The starting design is a nanobody (VHH) modelled against methylmalonyl-CoA epimerase from Bacillales. All structures here are computed, and every gain, loss or lack of effect is likewise a prediction rather than a measurement. Residues are numbered sequentially along each chain, not by an antibody scheme.

Target sequence: MNPFLKKVDHVGIAVHSIEERLPYYQDLLGFELTEMDCLVQQEVKVAFLSSGEIDIELLEPIRDGGAVARFLSRKGEGIHHFALQVDDLESCLQAVNEKNASACLGPPVPGARGRTVAFLDPKLFGGVLVELCQRKNERCAE

Starting design: QVQLVETGGGLVQPGGSLRLSCTASGFTDDILYWTWYRQAPGKQRELVAVIITALNVTNYTDSVRGRFTISRDNTKNMVYLQMNSLKPEDTAVYYCNVDNDGSWGQGTQVTVSS

Computed backbone of the complex, before any changes:
């Protein structure tokens, strides 16, 4: 068991329209919209949904030529990636790198919701993009 | 089967800039990510930059962050590496790769010297 992995942090789902898909998650499954953001460099609008322990990230392209737009045109709506929550991303990456030096696609970078993220080589996971996600330290937590 | 062609290298003075290009052909599946590597004489090949196609996420090794920019042209199966503020330590043969394939191109020499 990897001591740094905690749980699935979220599942990212590519959609044509957050507005069209959001009511099904909210009304049928009881998810609550917790955050909306626009990730300009990734050219994507995101909506985070939570039901407590389960987070869904809806990804809507903001431009026809962006990466998520290309995903949609080639594969349709569907699961785009998933993220695993880690307590200490740098230590987790060091442990992963010791087992497979090419598995990590670079050092940690800023992600959505103030998180620090890293991506694993999707070829190792059959084309599935796997994100490792460290939540930011709680400064107001009790 | 995958063929990779790197171009754009050359001799440049410290502080200068170069733009590298890479084309890929002969692949049968969608490209999942592009990488640039470099290899200085007597050293192992090291990661320089990566771009993940599914989300257009870019990443860099620390020694080049802020100076180098990876980008891609979706219409041409091409990736670029814009190298600014070049230092003698950037002297190396630069290689691109797709999906960590076992096939390598000839690379393109970058030499930074006064």
């Amino acid at each position: 068991m990897n001591p740094f992995l905690k749980k699935v942090d979220h599942v990212g789902i590519a959609v044509h329209s957050i507005e069209e898909r959001l009511p099904y998650y909210q009304d049928l499954l009881g998810f609550e919209l917790t955050e909306m953001d626009c990730l300009v460099q990734q050219e994507v609008k995101v909506a985070f949904l939570s039901s407590g322990e389960i987070d869904i990230e809806l990804l809507e392209p903001i431009r026809d030529g962006g990466a998520v737009a290309r995903f949609l045109s080639r594969k349709g709506e569907g699961i785009h990636h998933f993220a695993l929550q880690v307590d200490d991303l740098e230590s987790c990456l060091q442990a992963v790198n010791e087992k497979n030096a090419s598995a990590c696609l670079g050092p940690p970078v800023p992600g959505a919701r103030g998180r620090t993220v890293a991506f694993l080589d999707p070829k190792l996971f059959g084309g599935v993009l796997v994100e490792l996600c460290q939540r930011k330290n709680e400064r107001c937590a009790e | 089967q995958v063929q990779l062609v790197e171009t754009g290298g050359g001799l440049v003075q410290p502080g200068g800039s170069l733009r590298l290009s890479c084309t890929a052909s002969g692949f049968t599946d969608d490209i999942l990510y592009w990488t640039w590597y470099r290899q200085a004489p007597g050293k192992q090949r090291e990661l320089v930059a990566v771009i993940i196609t599914a989300l257009n996420v870019t990443n860099y090794t620390d020694s080049v962050r802020g100076r180098f920019t990876i980008s891609r042209d979706n219409t041409k199966n091409m990736v670029y590496l814009q190298m600014n503020s070049l230092k003698p330590e950037d002297t190396a043969v630069y290689y691109c790769n797709v999906d960590n394939d076992g096939s390598w191109g000839q690379g393109t020499q970058v030499t930074v010297s006064s």

The binder sits on the target mainly through CDR1 and CDR2. In CDR1, Asp30 forms a salt bridge with target Arg74, Leu32 rests against target Pro122, Lys123 and Gly127, and Tyr33 lies on target Leu105 and Pro122 while hydrogen bonding to Asp121. In CDR2, Val50, Ile52 and Val57 together cover a hydrophobic patch made of target Leu105, Phe119 and Leu129. Binder Ala54 and Leu55 meet target His80, and binder Asn59 hydrogen bonds to the backbone of target Leu105 and Pro107. CDR3 adds hydrogen bonds from Asp99 and Asn100 to target Lys123 and Ser102. Each candidate is made from, and compared with, the best design so far, called the working design.

The first candidate carries A54Q in CDR2, and its predicted affinity is much higher. Binder Ala54 offers only a main-chain hydrogen bond to target His80. Glutamine keeps that bond, adds one to the His80 backbone, and lies against target Phe71, His80 and Leu129. Its length and amide tip probably let it fill a partly hydrophobic space while satisfying a backbone polar group. Nearby, binder Asn56 gains a hydrogen bond to the backbone of target Gln41, although binder Leu32 leaves target Gly127. This candidate becomes the working design.

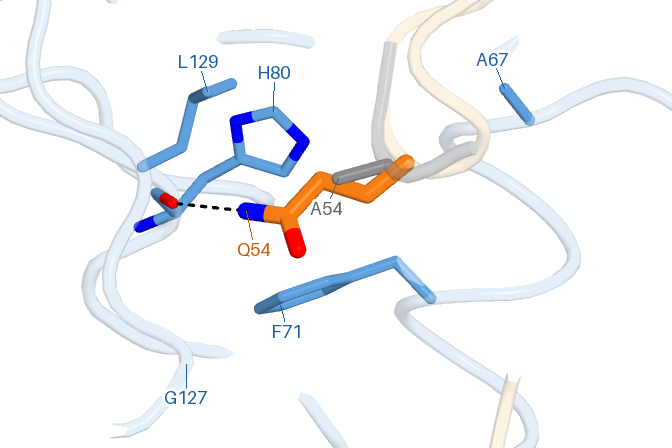
A54Q with target Ala67, Phe71, His80, Gly127 and Leu129, showing the old side chain in gray, the new one in orange and target residues in blue. In every panel, a dashed line is a polar contact in that particular model; only those that persist from model to model count as bonds in the text.

V57I/N59H, both in CDR2, is predicted to be strongly deleterious. Binder Ile57 contacts target Phe119 just as valine does. Binder His59 stays against target Gly106 but lacks asparagine's hydrogen bonds to the backbone of target Leu105 and Pro107, and the bond from binder Asn56 to target Gln41 also disappears. Leaving the target loop without these polar partners may be the cost, though the changes are not separated here.

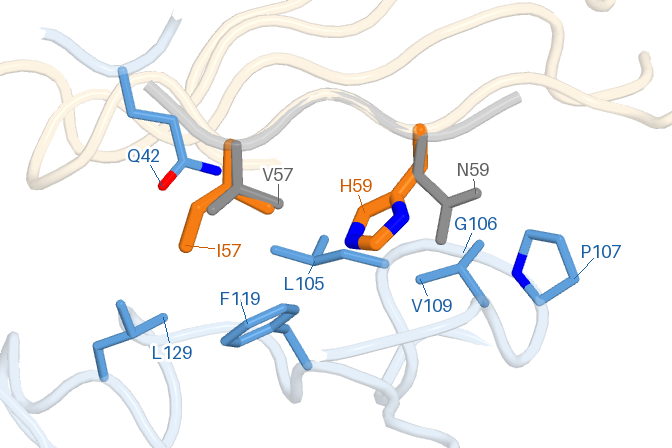
N59H and V57I with target Gln42, Leu105, Gly106, Pro107, Val109, Phe119 and Leu129.

With D30A/V57S/D99E, spread over all three CDRs, predicted affinity falls sharply. The complex cannot be modelled reliably, so only the old contacts can guide interpretation. Alanine cannot keep the salt bridge from binder Asp30 to target Arg74, and serine puts a small polar group where binder Val57 covers target Phe119. Either could matter, while binder Asp99 only grazes target Lys123 in the working design.

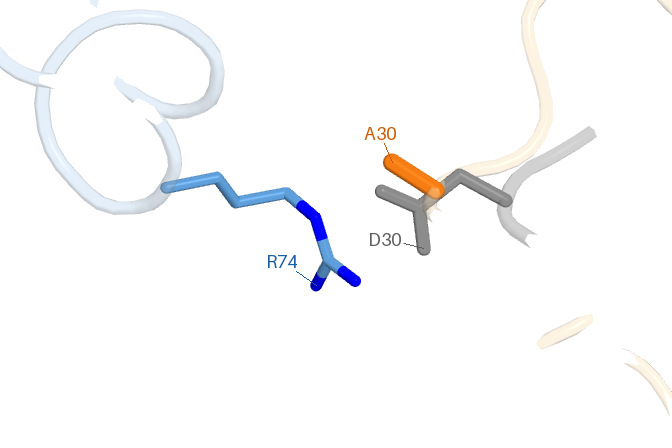
D30A with target Arg74.

The CDR2 pair Q54T/N59T is predicted to be neutral. Binder Thr54 retains only the main-chain bond to target His80. Binder Thr59 keeps a hydrogen bond to the target Leu105 backbone and contact with Gly106, losing the Pro107 bond but reaching Val109. Binder Leu55 and Val57 also pick up target Phe119 and Gln42, respectively. These gains may offset the loss of glutamine's contacts, and the working design stays as it is.

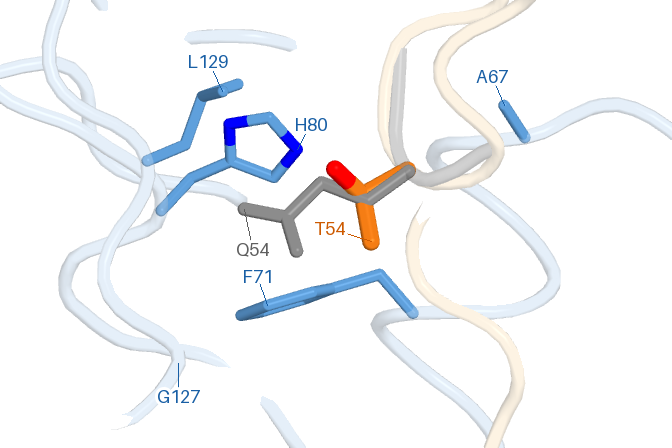
Q54T with target Ala67, Phe71, His80, Gly127 and Leu129.

I52F/N56H, also in CDR2, is predicted to be harmful. Binder Phe52 keeps isoleucine's hydrophobic partners and adds target Pro122, while binder His56 trades the hydrogen bond to the target Gln41 backbone for contact with Gln42 and Glu43. Binder Gln54 gains a bond to the target Gly127 backbone but loses Phe71 and its bond to the His80 backbone. The larger rings may therefore be displacing a well-seated neighbor.

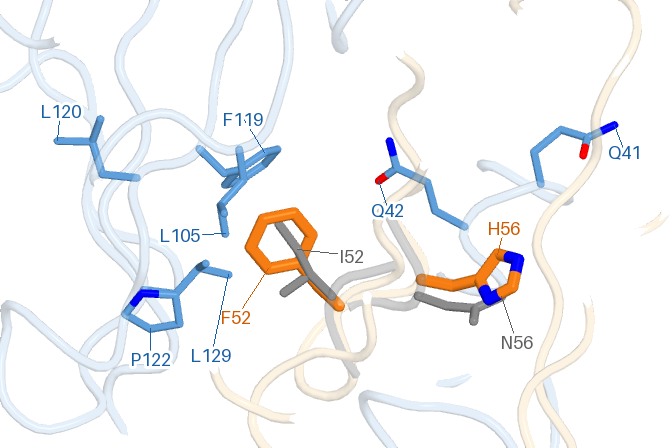
I52F and N56H with target Gln41, Gln42, Leu105, Phe119, Leu120, Pro122 and Leu129.

Predicted affinity is much lower for T53R/N56I, and no dependable binding mode emerges. Binder Thr53 lies at the edge of target Ala67, on a helical stretch that also bears Arg70 and Arg74, so a long, positive side chain could be crowded or repelled. Isoleucine also removes the amide of binder Asn56, which hydrogen bonds to the target Gln41 backbone.

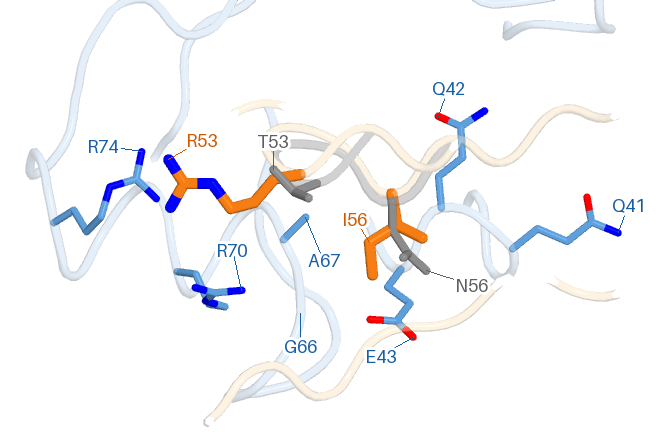
N56I and T53R with target Gln41, Gln42, Glu43, Gly66, Ala67, Arg70 and Arg74.

D30E/Q54A is predicted to be very damaging. Binder Glu30 still forms a salt bridge, but with target Lys75 instead of Arg74. Binder Ala54 gives up contact with target Phe71 and Leu129 and the bond to the His80 backbone, and binder Asn56 loses target Gln41. Since this undoes the earlier A54Q gain, position 54 is a likely cause, and the effect of glutamate itself remains unknown.

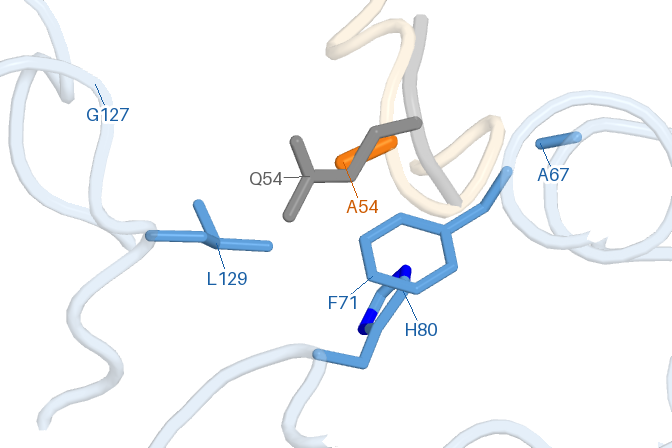
Q54A with target Ala67, Phe71, His80, Gly127 and Leu129.

For L32D/T53A/L55T, predicted affinity falls steeply. Binder Asp32 and Asp99 both gain salt bridges to target Lys123, and binder Ala53 remains marginal to target Ala67. Binder Thr55 contacts target Phe119 in place of leucine's partners, Gln42 and His80. The new charge pairs apparently do not repay the replacement of two leucines by polar residues that are costlier to bury.

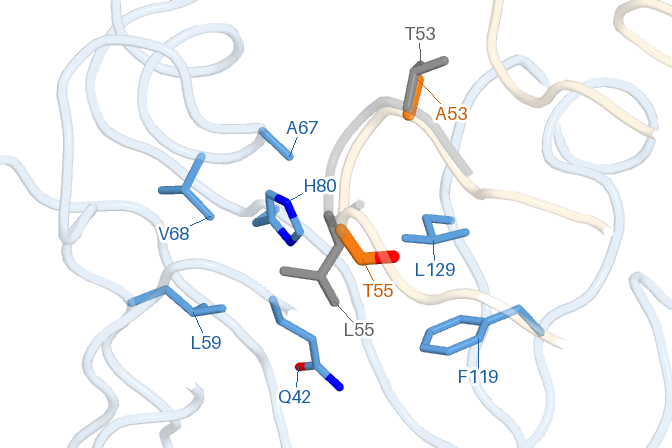
L55T and T53A with target Gln42, Leu59, Ala67, Val68, His80, Phe119 and Leu129.

L32F/I52Y/L55Y is predicted to be highly deleterious, and its placement on the target is uncertain. Aromatic rings replace aliphatic side chains that face target Pro122 and Lys123 (binder position 32), the hydrophobic patch (52), and Gln42 and His80 (55). Crowding by the tyrosines in CDR2 is plausible, but no single change can be blamed.

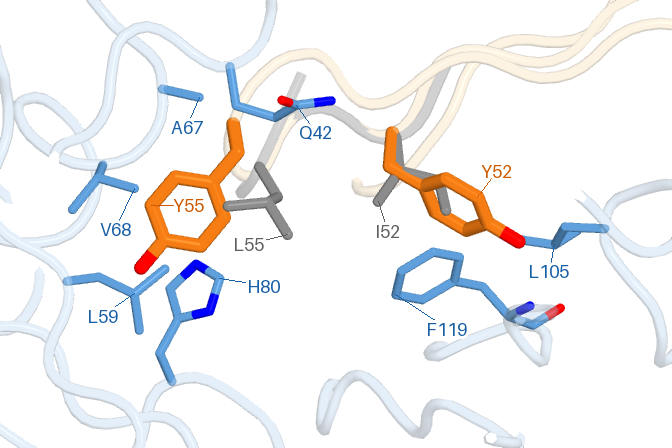
L55Y and I52Y, laid onto the earlier design's pose, with target Gln42, Leu59, Ala67, Val68, His80, Leu105 and Phe119.

N59H alone gives a much lower predicted affinity, again without a trustworthy model of the complex. Histidine is thus enough to do harm in this working design, without V57I. The inference is that the backbone bonds from binder Asn59 matter here, perhaps especially the one to target Leu105, which threonine preserved in the neutral candidate.

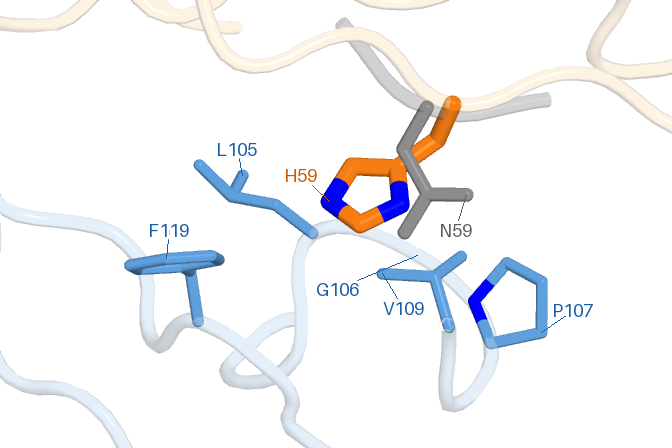
N59H with target Leu105, Gly106, Pro107, Val109 and Phe119.

The single change L55V is predicted to be harmful. The shorter, branched side chain at binder position 55 leaves target Gln42 and His80 and settles against Phe119 and Leu129. In this setting, the new hydrophobic contacts seem not to compensate for leucine's longer reach.

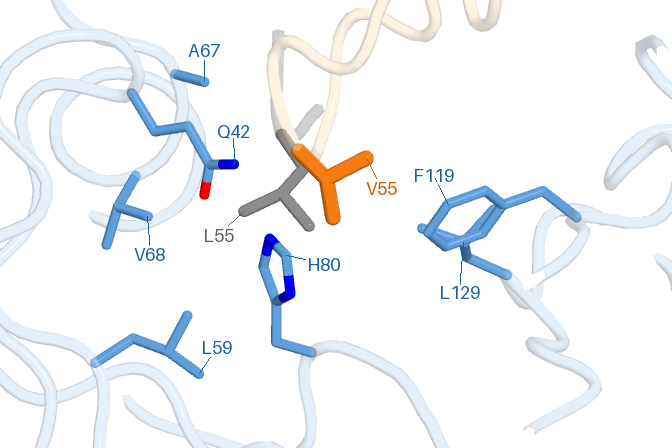
L55V with target Gln42, Leu59, Ala67, Val68, His80, Phe119 and Leu129.

With L32F/V50R/L55V, predicted affinity rises. Binder Phe32 spans target Pro122, Lys123 and Gly127, and binder Val55 lies on target Phe119. Binder Arg50 keeps valine's contact with target Leu105 and adds a hydrogen bond to its backbone, as suits a long aliphatic stem with a polar tip. Elsewhere, binder Asp30 gains a salt bridge to target Lys75, while binder Ile52 loses target Leu129 and binder Asn59 loses its bond to target Pro107. Because L55V is unfavorable alone, the benefit probably comes from Phe32, Arg50 or the combination. All three changes enter the working design.

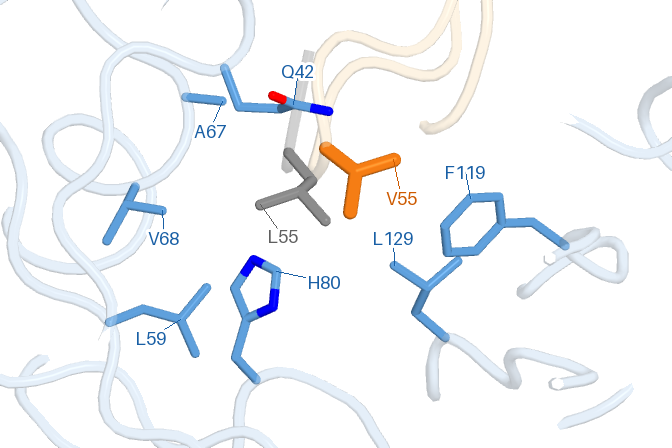
L55V with target Gln42, Leu59, Ala67, Val68, His80, Phe119 and Leu129.

I52R/T58R/D99N is predicted to be severely damaging and yields no credible pose. Arginine at binder position 52 would bring a charge onto target Leu105 and Phe119, a likely penalty. Binder Thr58 only brushes target Val109, and asparagine removes the negative charge of binder Asp99 beside target Lys123. Their separate effects are unresolved.

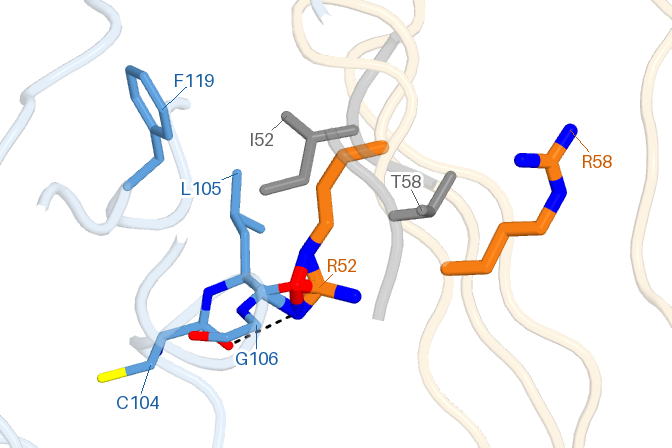
I52R and T58R with target Cys104, Leu105, Gly106 and Phe119.

N59H/N100G is predicted to be beneficial. Binder His59 lies against target Gly106 and Pro107, giving up the hydrogen bond to the Leu105 backbone. In CDR3, Gly100 makes no lasting target contact, where asparagine was only marginally near target Ser102. Histidine may be acceptable now because binder Arg50 already bonds to the target Leu105 backbone. Glycine could also contribute, in a way the contacts do not reveal. Both changes are carried forward.

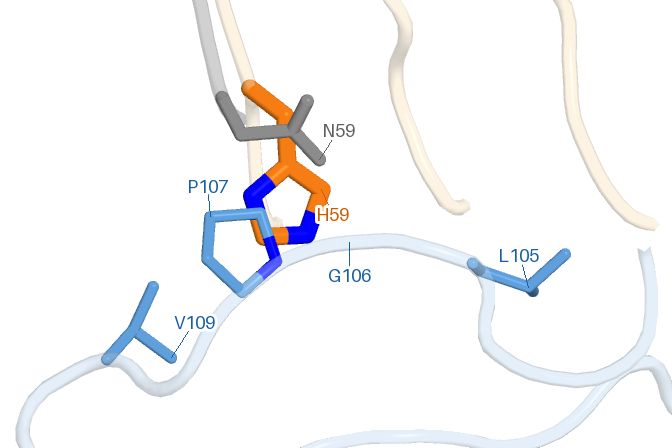
N59H with target Leu105, Gly106, Pro107 and Val109.

Predicted affinity is far lower with F32L/Q54A/H59N, which restores starting residues. Binder Leu32 loses target Gly127, and binder Ala54 loses target Phe71, Leu129 and the bond to the His80 backbone. Binder Asn59 touches only target Pro107 and does not recover its backbone bonds. The result agrees with the earlier evidence for glutamine at position 54, although all three losses may contribute.

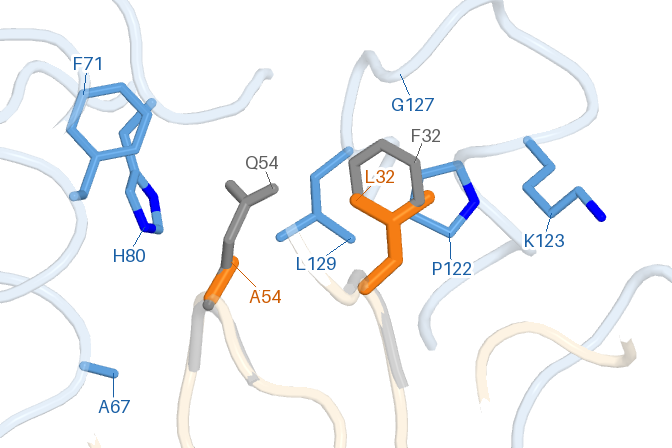
Q54A and F32L with target Ala67, Phe71, His80, Pro122, Lys123, Gly127 and Leu129.

The best design overall carries L32F/V50R/A54Q/L55V/N59H/N100G. Its predicted affinity is much higher than that of the starting design, and its interface is modelled with confidence.

Final design: QVQLVETGGGLVQPGGSLRLSCTASGFTDDIFYWTWYRQAPGKQRELVARIITQVNVTHYTDSVRGRFTISRDNTKNMVYLQMNSLKPEDTAVYYCNVDGDGSWGQGTQVTVSS

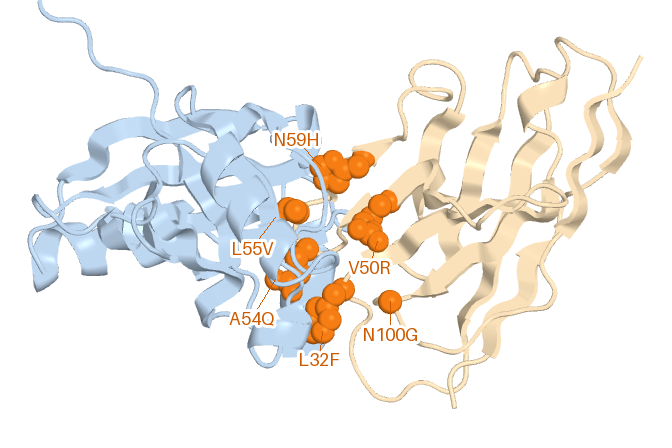
The whole final complex, with the target in pale blue, the binder in pale orange and the side chains that differ from the start as orange spheres.

For this target, the predictions favor hydrophobic coverage combined with hydrogen bonds to exposed backbone. The clearest preference is glutamine at binder position 54, reaching target Phe71, Leu129 and the His80 backbone. The best models cover target Leu105 and Phe119 with aliphatic side chains at binder positions 52, 55 and 57, and Pro122 with Phe32 and the unvaried Tyr33. They keep binder Asp30 beside target Arg74 and Lys75, and binder Asn56 at the target Gln41 backbone. They also give the target Leu105 backbone a polar partner at binder position 59 or 50, with His59 and Val55 favored only in designs that include Phe32 and Arg50. The predictions disfavor alanine at binder position 54 and, on the weaker evidence of combined changes, aromatic or charged residues at 52, arginine at 53, and polar replacements at 32, 55 and 57.